# Side-chain recognition at a strand edge of a Croceicoccus thioesterase domain

An arginine projects from a strand of the target, a thioesterase domain-containing protein from Croceicoccus, close to a hydrophobic patch of helix. This surface was the site for a 70-residue minibinder. All structures and binding outcomes described here were predicted by computation, and none was measured in an assay.

Target sequence: MTWTIGAADHFVGSVLGRLFVRAESDGCARVRLEPLEHHRNVNGVYHGGAILSLIDSAIFPATMLLTGKTDLNVATIDLQTQFVAPGDLDRPLDALVTLTRETGRMTFTRGVVVQDDDVVASFTALQRKIAG

Starting binder: MITYEEVEQILKEGKLSKSERAKLILGFVRPEQLANKDLWLPYETFFELAEAVKNGASLEEIYKIVMENR

The predicted pose of the binder on its target:
């Protein structure tokens, strides 16, 4: 089965907009969200839901990149996030994802969401491998 | 920093597992020899690359996909 992220994942394109992926030299994956006005909450900063959606959307490509398993398909079954600072809408958000562990049935991930070096959120997550 | 030629040589030696090969190729797409060391891949392009790697794409084919979609 080929990836149908664009077609099957209308949420990413319509709600988040443009995401970009990059490998980092320290064994993490970096996924960038470019700001759009509808990411803004009532207090004028990134909506917590946009940050959560970035994290969830980042985990899948990050897991592929970090494991090298290009036929890996996963579903998030747990995501815990601490919103530690407001996100400034005039800069992109970057999710920095690391793989804590891969087992036969699951992946354990963690990371931060940053703007430049400013930490906006921290997270841990668990995914179940599903038939692809 | 590993070069395109070194990556190509490692791949030709055939000693890497399927997943090790994919990690090397997917992680390599930002080396300076691609003339854009801060290259960001659009989300959709990353999955196109992952599919190409799954299907045995060469480093040259991967490079073309990256350069055409940056």
């Amino acid at each position: 089965m080929t990836w149908t992220i664009g077609a099957a994942d209308h949420f990413v394109g319509s709600v988040l907009g443009r995401l970009f992926v990059r490998a980092e030299s320290d064994g993490c994956a970096r996924v960038r969200l470019e700001p759009l006005e509808h990411h803004r909450n009532v207090n004028g900063v990134y909506h917590g839901g946009a940050i959560l959606s970035l994290i969830d959307s980042a985990i899948f490509p990050a897991t592929m990149l970090l494991t090298g398993k290009t036929d890996l398909n996963v579903a998030t079954i747990d995501l815990q996030t601490q919103f530690v600072a407001p996100g400034d809408l005039d800069r992109p958000l970057d999710a920095l994802v690391t793989l804590t562990r891969e087992t036969g049935r699951m992946t354990f991930t963690r990371g931060v969401v940053v703007q430049d070096d400013d930490v906006v959120a921290s997270f841990t997550a668990l995914q179940r491998k599903i038939a692809g | 920093m590993i070069t395109y030629e070194e990556v190509e040589q490692i791949l030709k030696e055939g000693k890497l597992s399927k997943s090790e090969r994919a990690k090397l190729i997917l992680g390599f797409v930002r080396p300076e020899q691609l003339a854009n060391k801060d290259l960001w891949l659009p989300y959709e392009t990353f999955f196109e690359l992952a599919e190409a790697v799954k299907n045995g794409a060469s480093l040259e084919e991967i490079y073309k996909i990256v350069m055409e979609n940056r």

In the starting model, the arginine, target R22, formed a salt bridge with binder D38. Binder L41 and Y43 made backbone hydrogen bonds with target V21 and L19, while binder F46 and F47 lay against the helix bearing target P61 and M64. Each mutant was made from the running best and compared with it. Below, residues belong to the binder unless marked as the target's.

## 1. K37P and L39I

Both substitutions fell in the loop between helices 2 and 3, where K37 had no steady target contact and L39 only grazed target R22. Predicted binding was essentially unchanged, and the starting design remained the running best. P37 stayed clear of the target, and I39 touched it as lightly as leucine had.

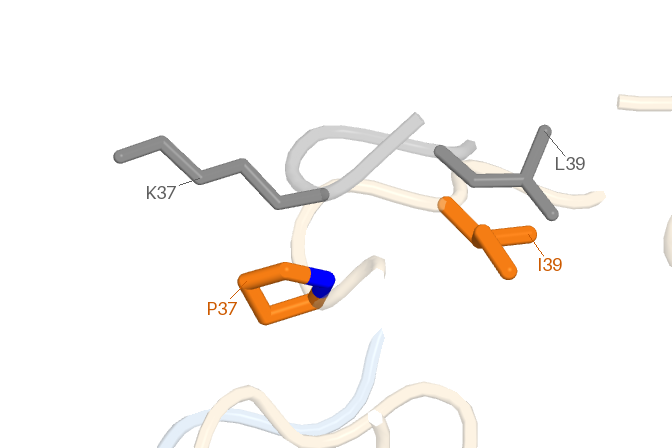
L39I and K37P, with no target residue near enough to draw; close-ups show old side chains in gray, new ones in orange and target residues in blue. In every panel, a dashed line is a polar contact in that particular model; the text counts only contacts that most of the models share.

## 2. L39F

The same leucine, at the fringe of target R22, became phenylalanine. The mutant ranked about level and was set aside. The ring also just brushed the arginine, suggesting that this position offered little for a hydrophobic side chain to grip.

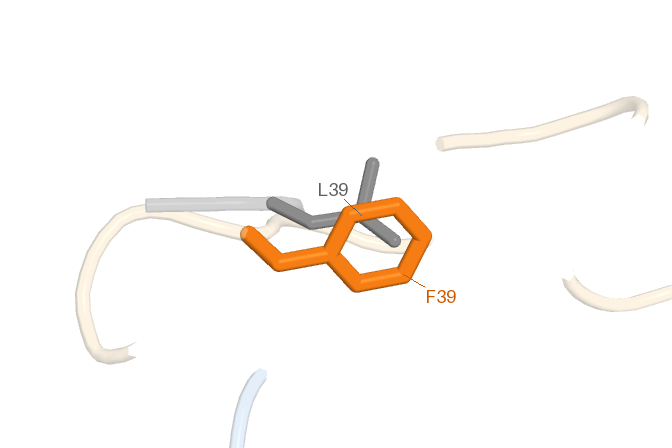
L39F, with no target residue close enough to be drawn.

## 3. L26W

L26, in helix 2, rested against target L65. With tryptophan there, the prediction hardly moved, and the running best stood. The indole kept that contact and reached target G68 and T70, but K23 lost touch with target L66. Gain and loss may have cancelled.

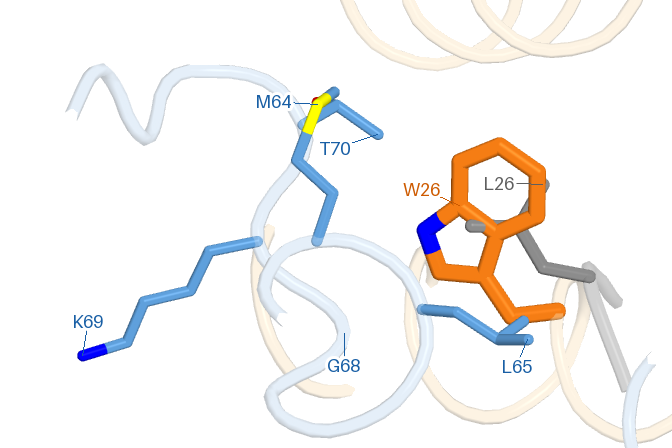
L26W beside target M64, L65, G68, K69 and T70.

## 4. L26F and K37P

Phenylalanine replaced the leucine on target L65, and proline again replaced the non-contacting K37. This mutant was predicted to bind better and became the running best.

F26 spanned target L65, G68 and T70, P37 grazed target R22, and K23 again left target L66. A flat ring can lie closely over glycine, which has no side chain. Since K37P had made no evident difference alongside L39I, F26 was the likelier contributor, though it was never tested alone. The contacts did not explain why tryptophan had fared differently.

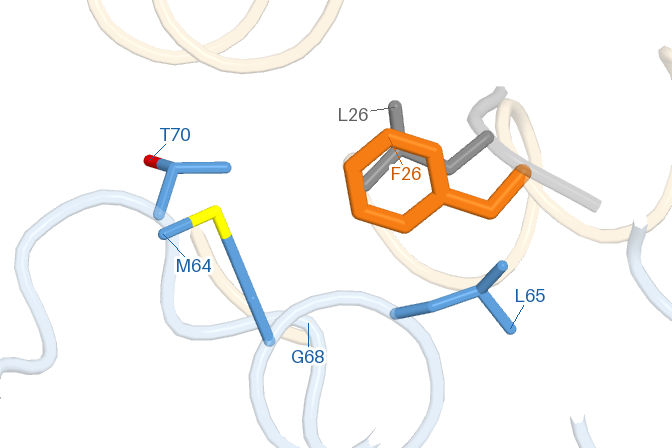
L26F with target M64, L65, G68 and T70.

## 5. E32L

E32, in helix 2, had no steady contact with the target. Changing it to leucine made predicted binding far stronger, and the substitution was carried forward.

L32 made no steady contact either, but the binder sat differently. Q33 gained a hydrogen bond to the backbone of target V21, F26 reached target M64, and V29 met target L65. Further back, S19 and A22 left target G68, and K23 left target T67. The effect was apparently indirect: exchanging a charge for a helix-favoring hydrophobic residue may have changed how helix 2 settled against the site.

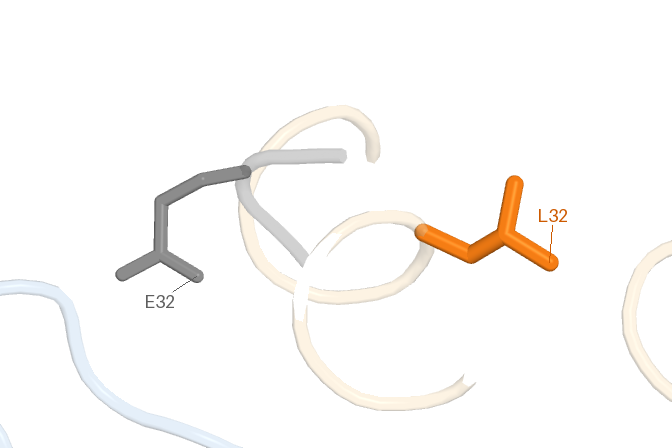
E32L, with the old binder laid onto the new pose and no target residue close enough to draw.

## 6. E61K

This substitution reversed a charge in helix 4, at a position without steady target contact. The mutant came out neither ahead nor behind in the prediction and was not kept. K61 also stayed off the interface, where its charge presumably mattered little.

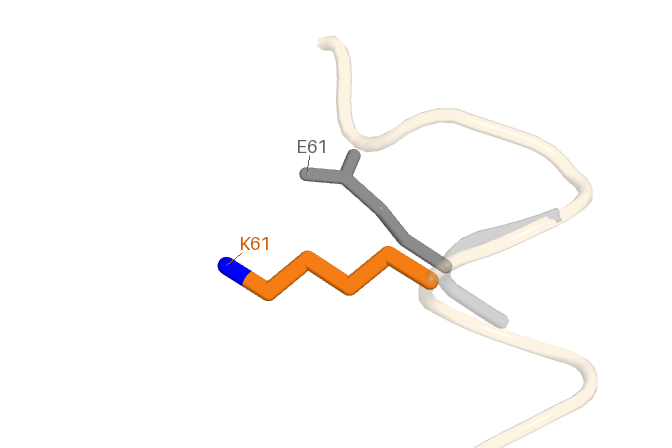
E61K, with no target residue within drawing range.

## 7. I25L

I25, a helix 2 residue that did not steadily touch the target, became its isomer leucine. The ranking was much the same, so isoleucine stayed. L25 likewise found no partner, and a new contact between K54 and target T70 brought no evident benefit.

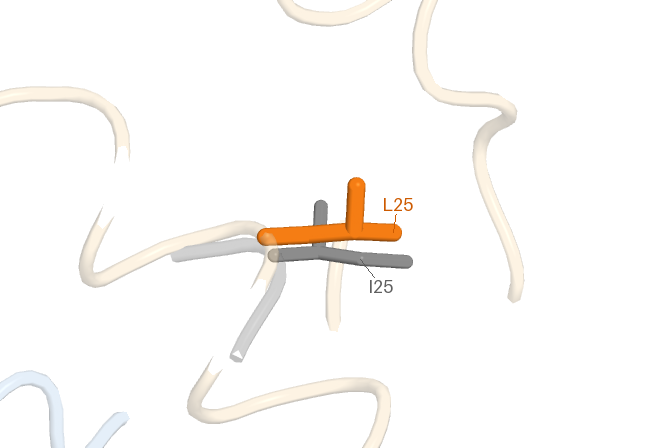
I25L, with no target residue near enough to show.

## 8. K23G and F26Y

In helix 2, K23 lay against target G68, and F26 covered target M64, G68 and T70. With glycine and tyrosine in their places, the mutant was predicted to bind far worse and was discarded.

Y26 kept the ring's contacts, but G23 scarcely reached target G68. In helix 3, Y43 lost its hydrogen bond to the backbone of target S57, and F47 left target I5 and P61. Glycine may have loosened helix 2, or the added hydroxyl may have been awkward to accommodate; the two effects could not be separated.

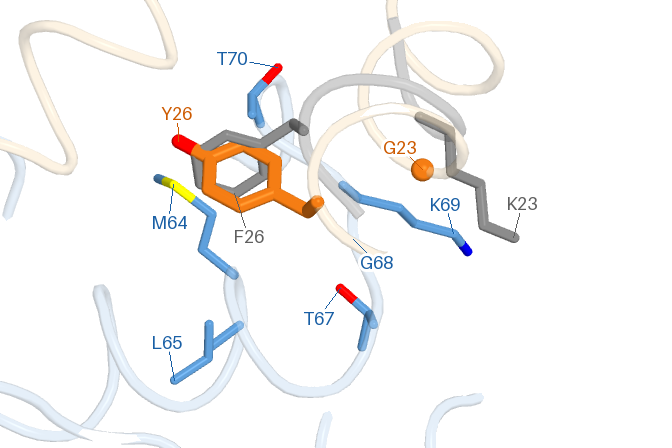
F26Y and K23G near target M64, L65, T67, G68, K69 and T70.

## 9. R30V, Y43D and E48L

R30 touched target A23, and E48 only skimmed target W3. Y43 sat against target V12, L19 and P61, with hydrogen bonds to the backbones of target L19 and S57. Substituting all three weakened predicted binding, and none was retained.

V30 contacted target A23 and L65, while L48 had no steady partner. D43 kept its backbone bond and packing with target L19 but lost the tyrosine's other contacts. A short, charged side chain in this hydrophobic recess was a plausible cause, although it was not isolated.

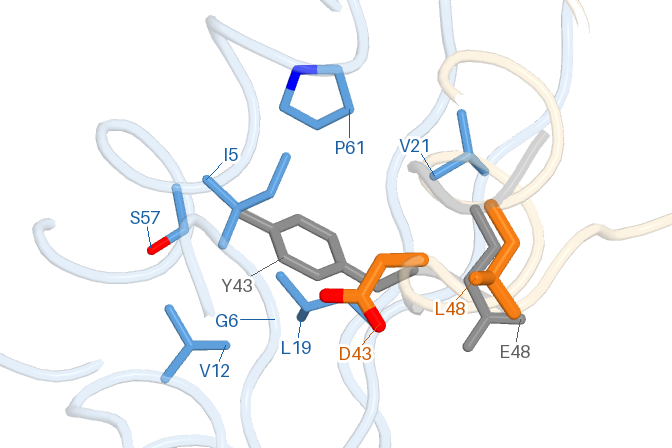
Y43D and E48L with target I5, G6, V12, L19, V21, S57 and P61.

## 10. W40Y and E44T

The loop residue W40 lay across target F20, R22, R30 and R32, whereas E44 in helix 3 had no steady contact. Tyrosine and threonine at these positions left predicted binding about where it was, and the running best was unchanged.

Y40 kept the same neighbors and added a hydrogen bond to target R32, while T44 brushed target D9. Aromatic faces pair well with arginine's flat, charged end, which may explain why either ring served.

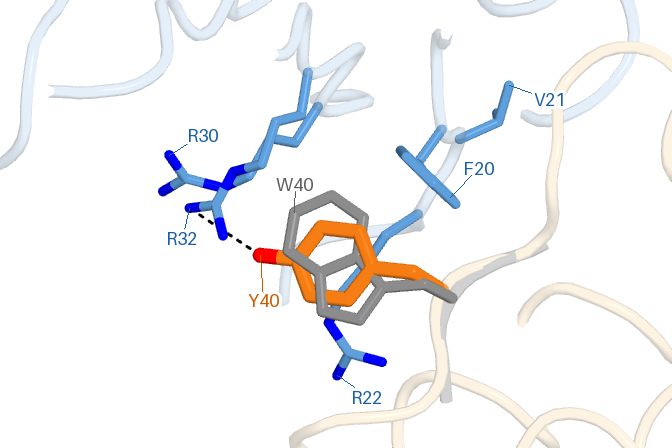
W40Y among target F20, V21, R22, R30 and R32.

## 11. R30I, P42V and A50G

Here the original residues were R30 on target A23, P42 on target F20 and A50 on target T70. The mutant fell far behind in the prediction and was dropped.

I30 touched target A23 and L65, and V42 touched target R18 and F20, but G50 only grazed target M64 and T70. L34 left target A23. Removing a proline and putting glycine into helix 3 could both have added flexibility, offsetting the new contacts, though no single substitution could be blamed.

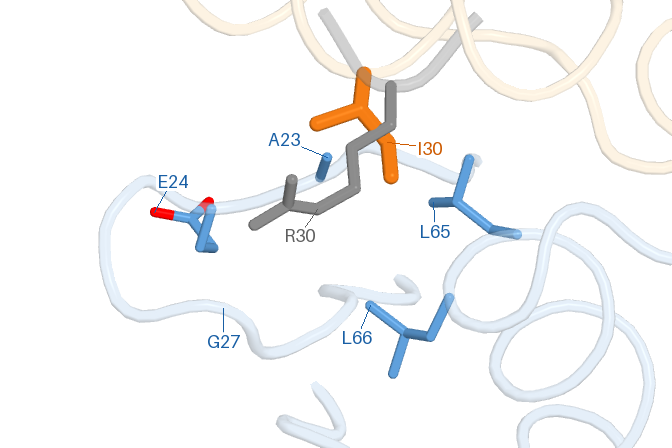
R30I with target A23, E24, G27, L65 and L66.

## 12. F26L and F47P

Two rings were replaced: F26, on target M64, G68 and T70, and F47, on target I5, F60, P61 and M64. Predicted binding was much weaker, so both phenylalanines stayed.

L26 preserved the partners of F26. P47 touched only target W3 and F60, and Y43 lost its bond to target S57. Proline lacks the amide hydrogen that a helix needs, so distortion of helix 3 and loss of its ring probably contributed, alongside any cost of F26L.

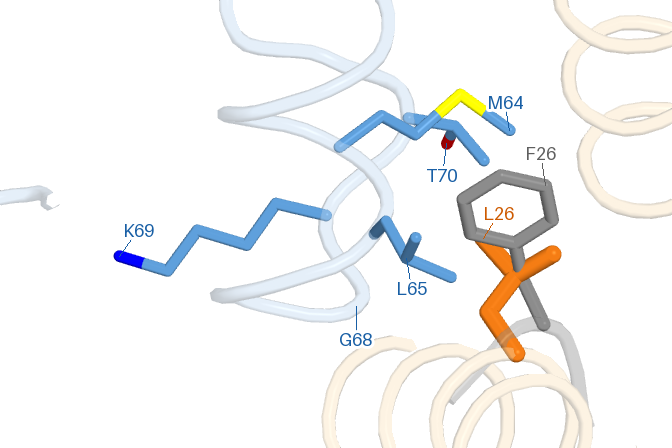
F26L beside target M64, L65, G68, K69 and T70.

## 13. Q33D and P37Y

Q33, in helix 2, hydrogen-bonded to the backbones of target V21 and A23 and packed against target R22, to which the backbone of P37 also bonded. The mutant carrying aspartate and tyrosine ranked far lower and was not pursued.

Neither new residue held a steady contact. The pose shifted, largely undoing the rearrangement seen with E32L: S19, A22 and K23 regained their earlier partners, while F26 left target M64 and G68, and V29 left target L65. Aspartate is shorter than glutamine and lacks its donor amide group, so it probably could not hold the strand. Losing proline may also have relaxed the loop.

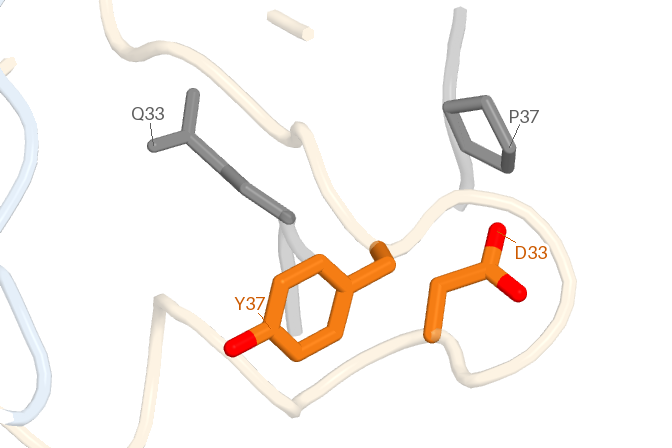
Q33D and P37Y, with the old binder laid onto the new pose and no target residue close enough to draw.

## 14. P31S, E61K and E68G

None of these positions, in helix 2, helix 4 and a loop respectively, had a steady target contact. Together the substitutions came out ahead in the prediction, giving a new running best.

The new residues also stayed off the target. However, R30 now packed on target L65 and bonded to its backbone, and F26 traded target M64 for L65. K23 left target G68, and V29 left target L65. Replacing proline may have let the adjacent R30 reposition. E61K alone had been neutral, but the individual contributions remained unresolved.

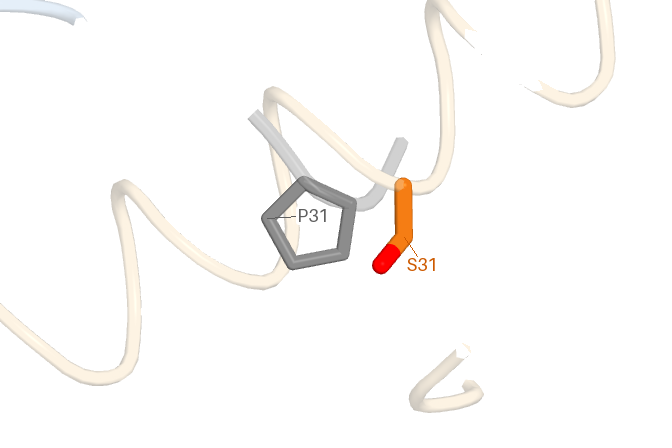
P31S, with no target residue close enough to appear.

## 15. R30M, Q33W and F46W

R30 packed on target A23 and L65 and bonded to the backbones of target L65 and L66. Q33 bonded to the strand from target V21 to A23, and F46 in helix 3 lay on target V21, P61, M64 and L65. With all three replaced, the mutant was predicted to bind much worse and was rejected.

M30 retained only target A23. W33 packed on target R22, A23 and L65 and kept its backbone bond to target R22, but lost the bonds to target V21 and A23. W46 kept its predecessor's partners. Added hydrophobic bulk seemingly could not replace the lost hydrogen bonds, though crowding may have contributed.

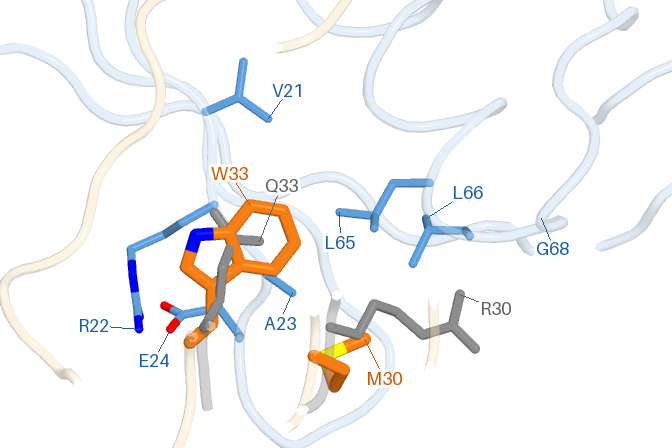
Q33W and R30M with target V21, R22, A23, E24, L65, L66 and G68.

## 16. Q33V and L41E

Valine replaced the strand-bonding Q33, and glutamate replaced L41, whose backbone paired with target V21. The mutant ranked far lower, leaving the running best in place.

V33 touched target R22 and A23 without hydrogen bonding, while E41 kept the backbone pairing. R30 lost its bond to target L66, N36 its bond to target R22, and P42 its contact with target F20. Loss of the glutamine amide was again a likely factor, but the new charge at position 41 may also have unsettled the loop.

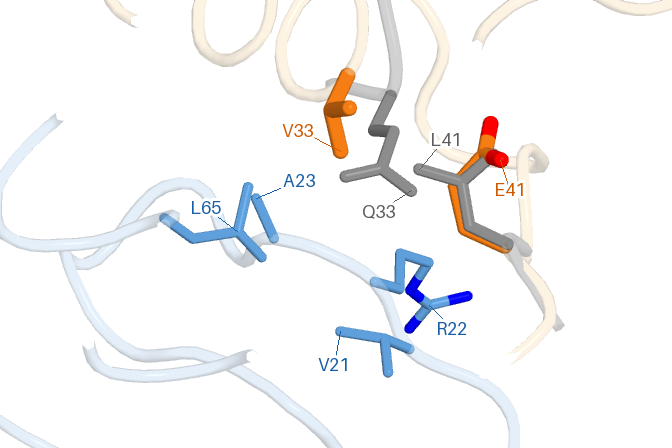
Q33V and L41E near target V21, R22, A23 and L65.

## What the predictions favor

The best design overall was mutant 14, carrying L26F, P31S, E32L, K37P, E61K and E68G. It ranked far above the start, with a confidently predicted interface.

Final binder: MITYEEVEQILKEGKLSKSERAKLIFGFVRSLQLANPDLWLPYETFFELAEAVKNGASLEKIYKIVMGNR

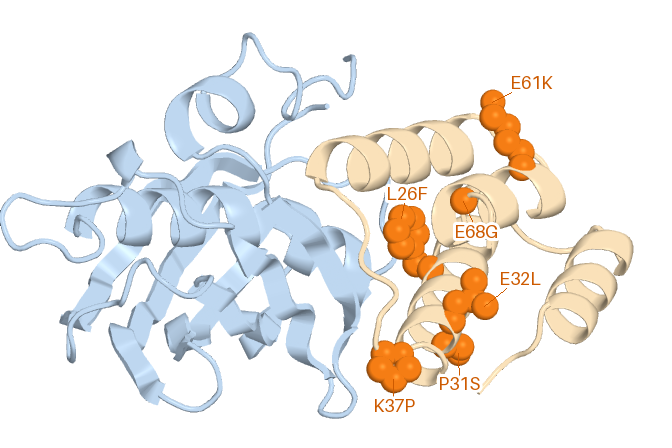
The final complex, with the target pale blue, the binder pale orange and side chains that differ from the start as orange spheres.

The predictions favored a binder that satisfied the target's exposed backbone. L41 and Y43 paired with the target strand, Q33 bonded to target V21 and A23, and R30 bonded to target L65 and L66. The backbones of N36, P37 and L39 engaged target R22. Glutamine at 33 and arginine at 30 appeared well suited, although they were only ever replaced in combination with other residues.

Aromatic rings supplied much of the packing: F26 over target L65, G68 and T70, tryptophan or tyrosine at 40 against the target arginines, Y43 in the recess by target V12 and L19, and F46 and F47 on the hydrophobic helix. Leucine at 32 was strongly favored over glutamate despite lying off the interface, while position 39 tolerated each hydrophobic side chain tried.

The mutants that fell behind suggested avoiding glycine or proline within the contacting helices, acidic residues at 33, 41 or 43, and hydrophobic replacements for the hydrogen-bonding side chains at 30 and 33.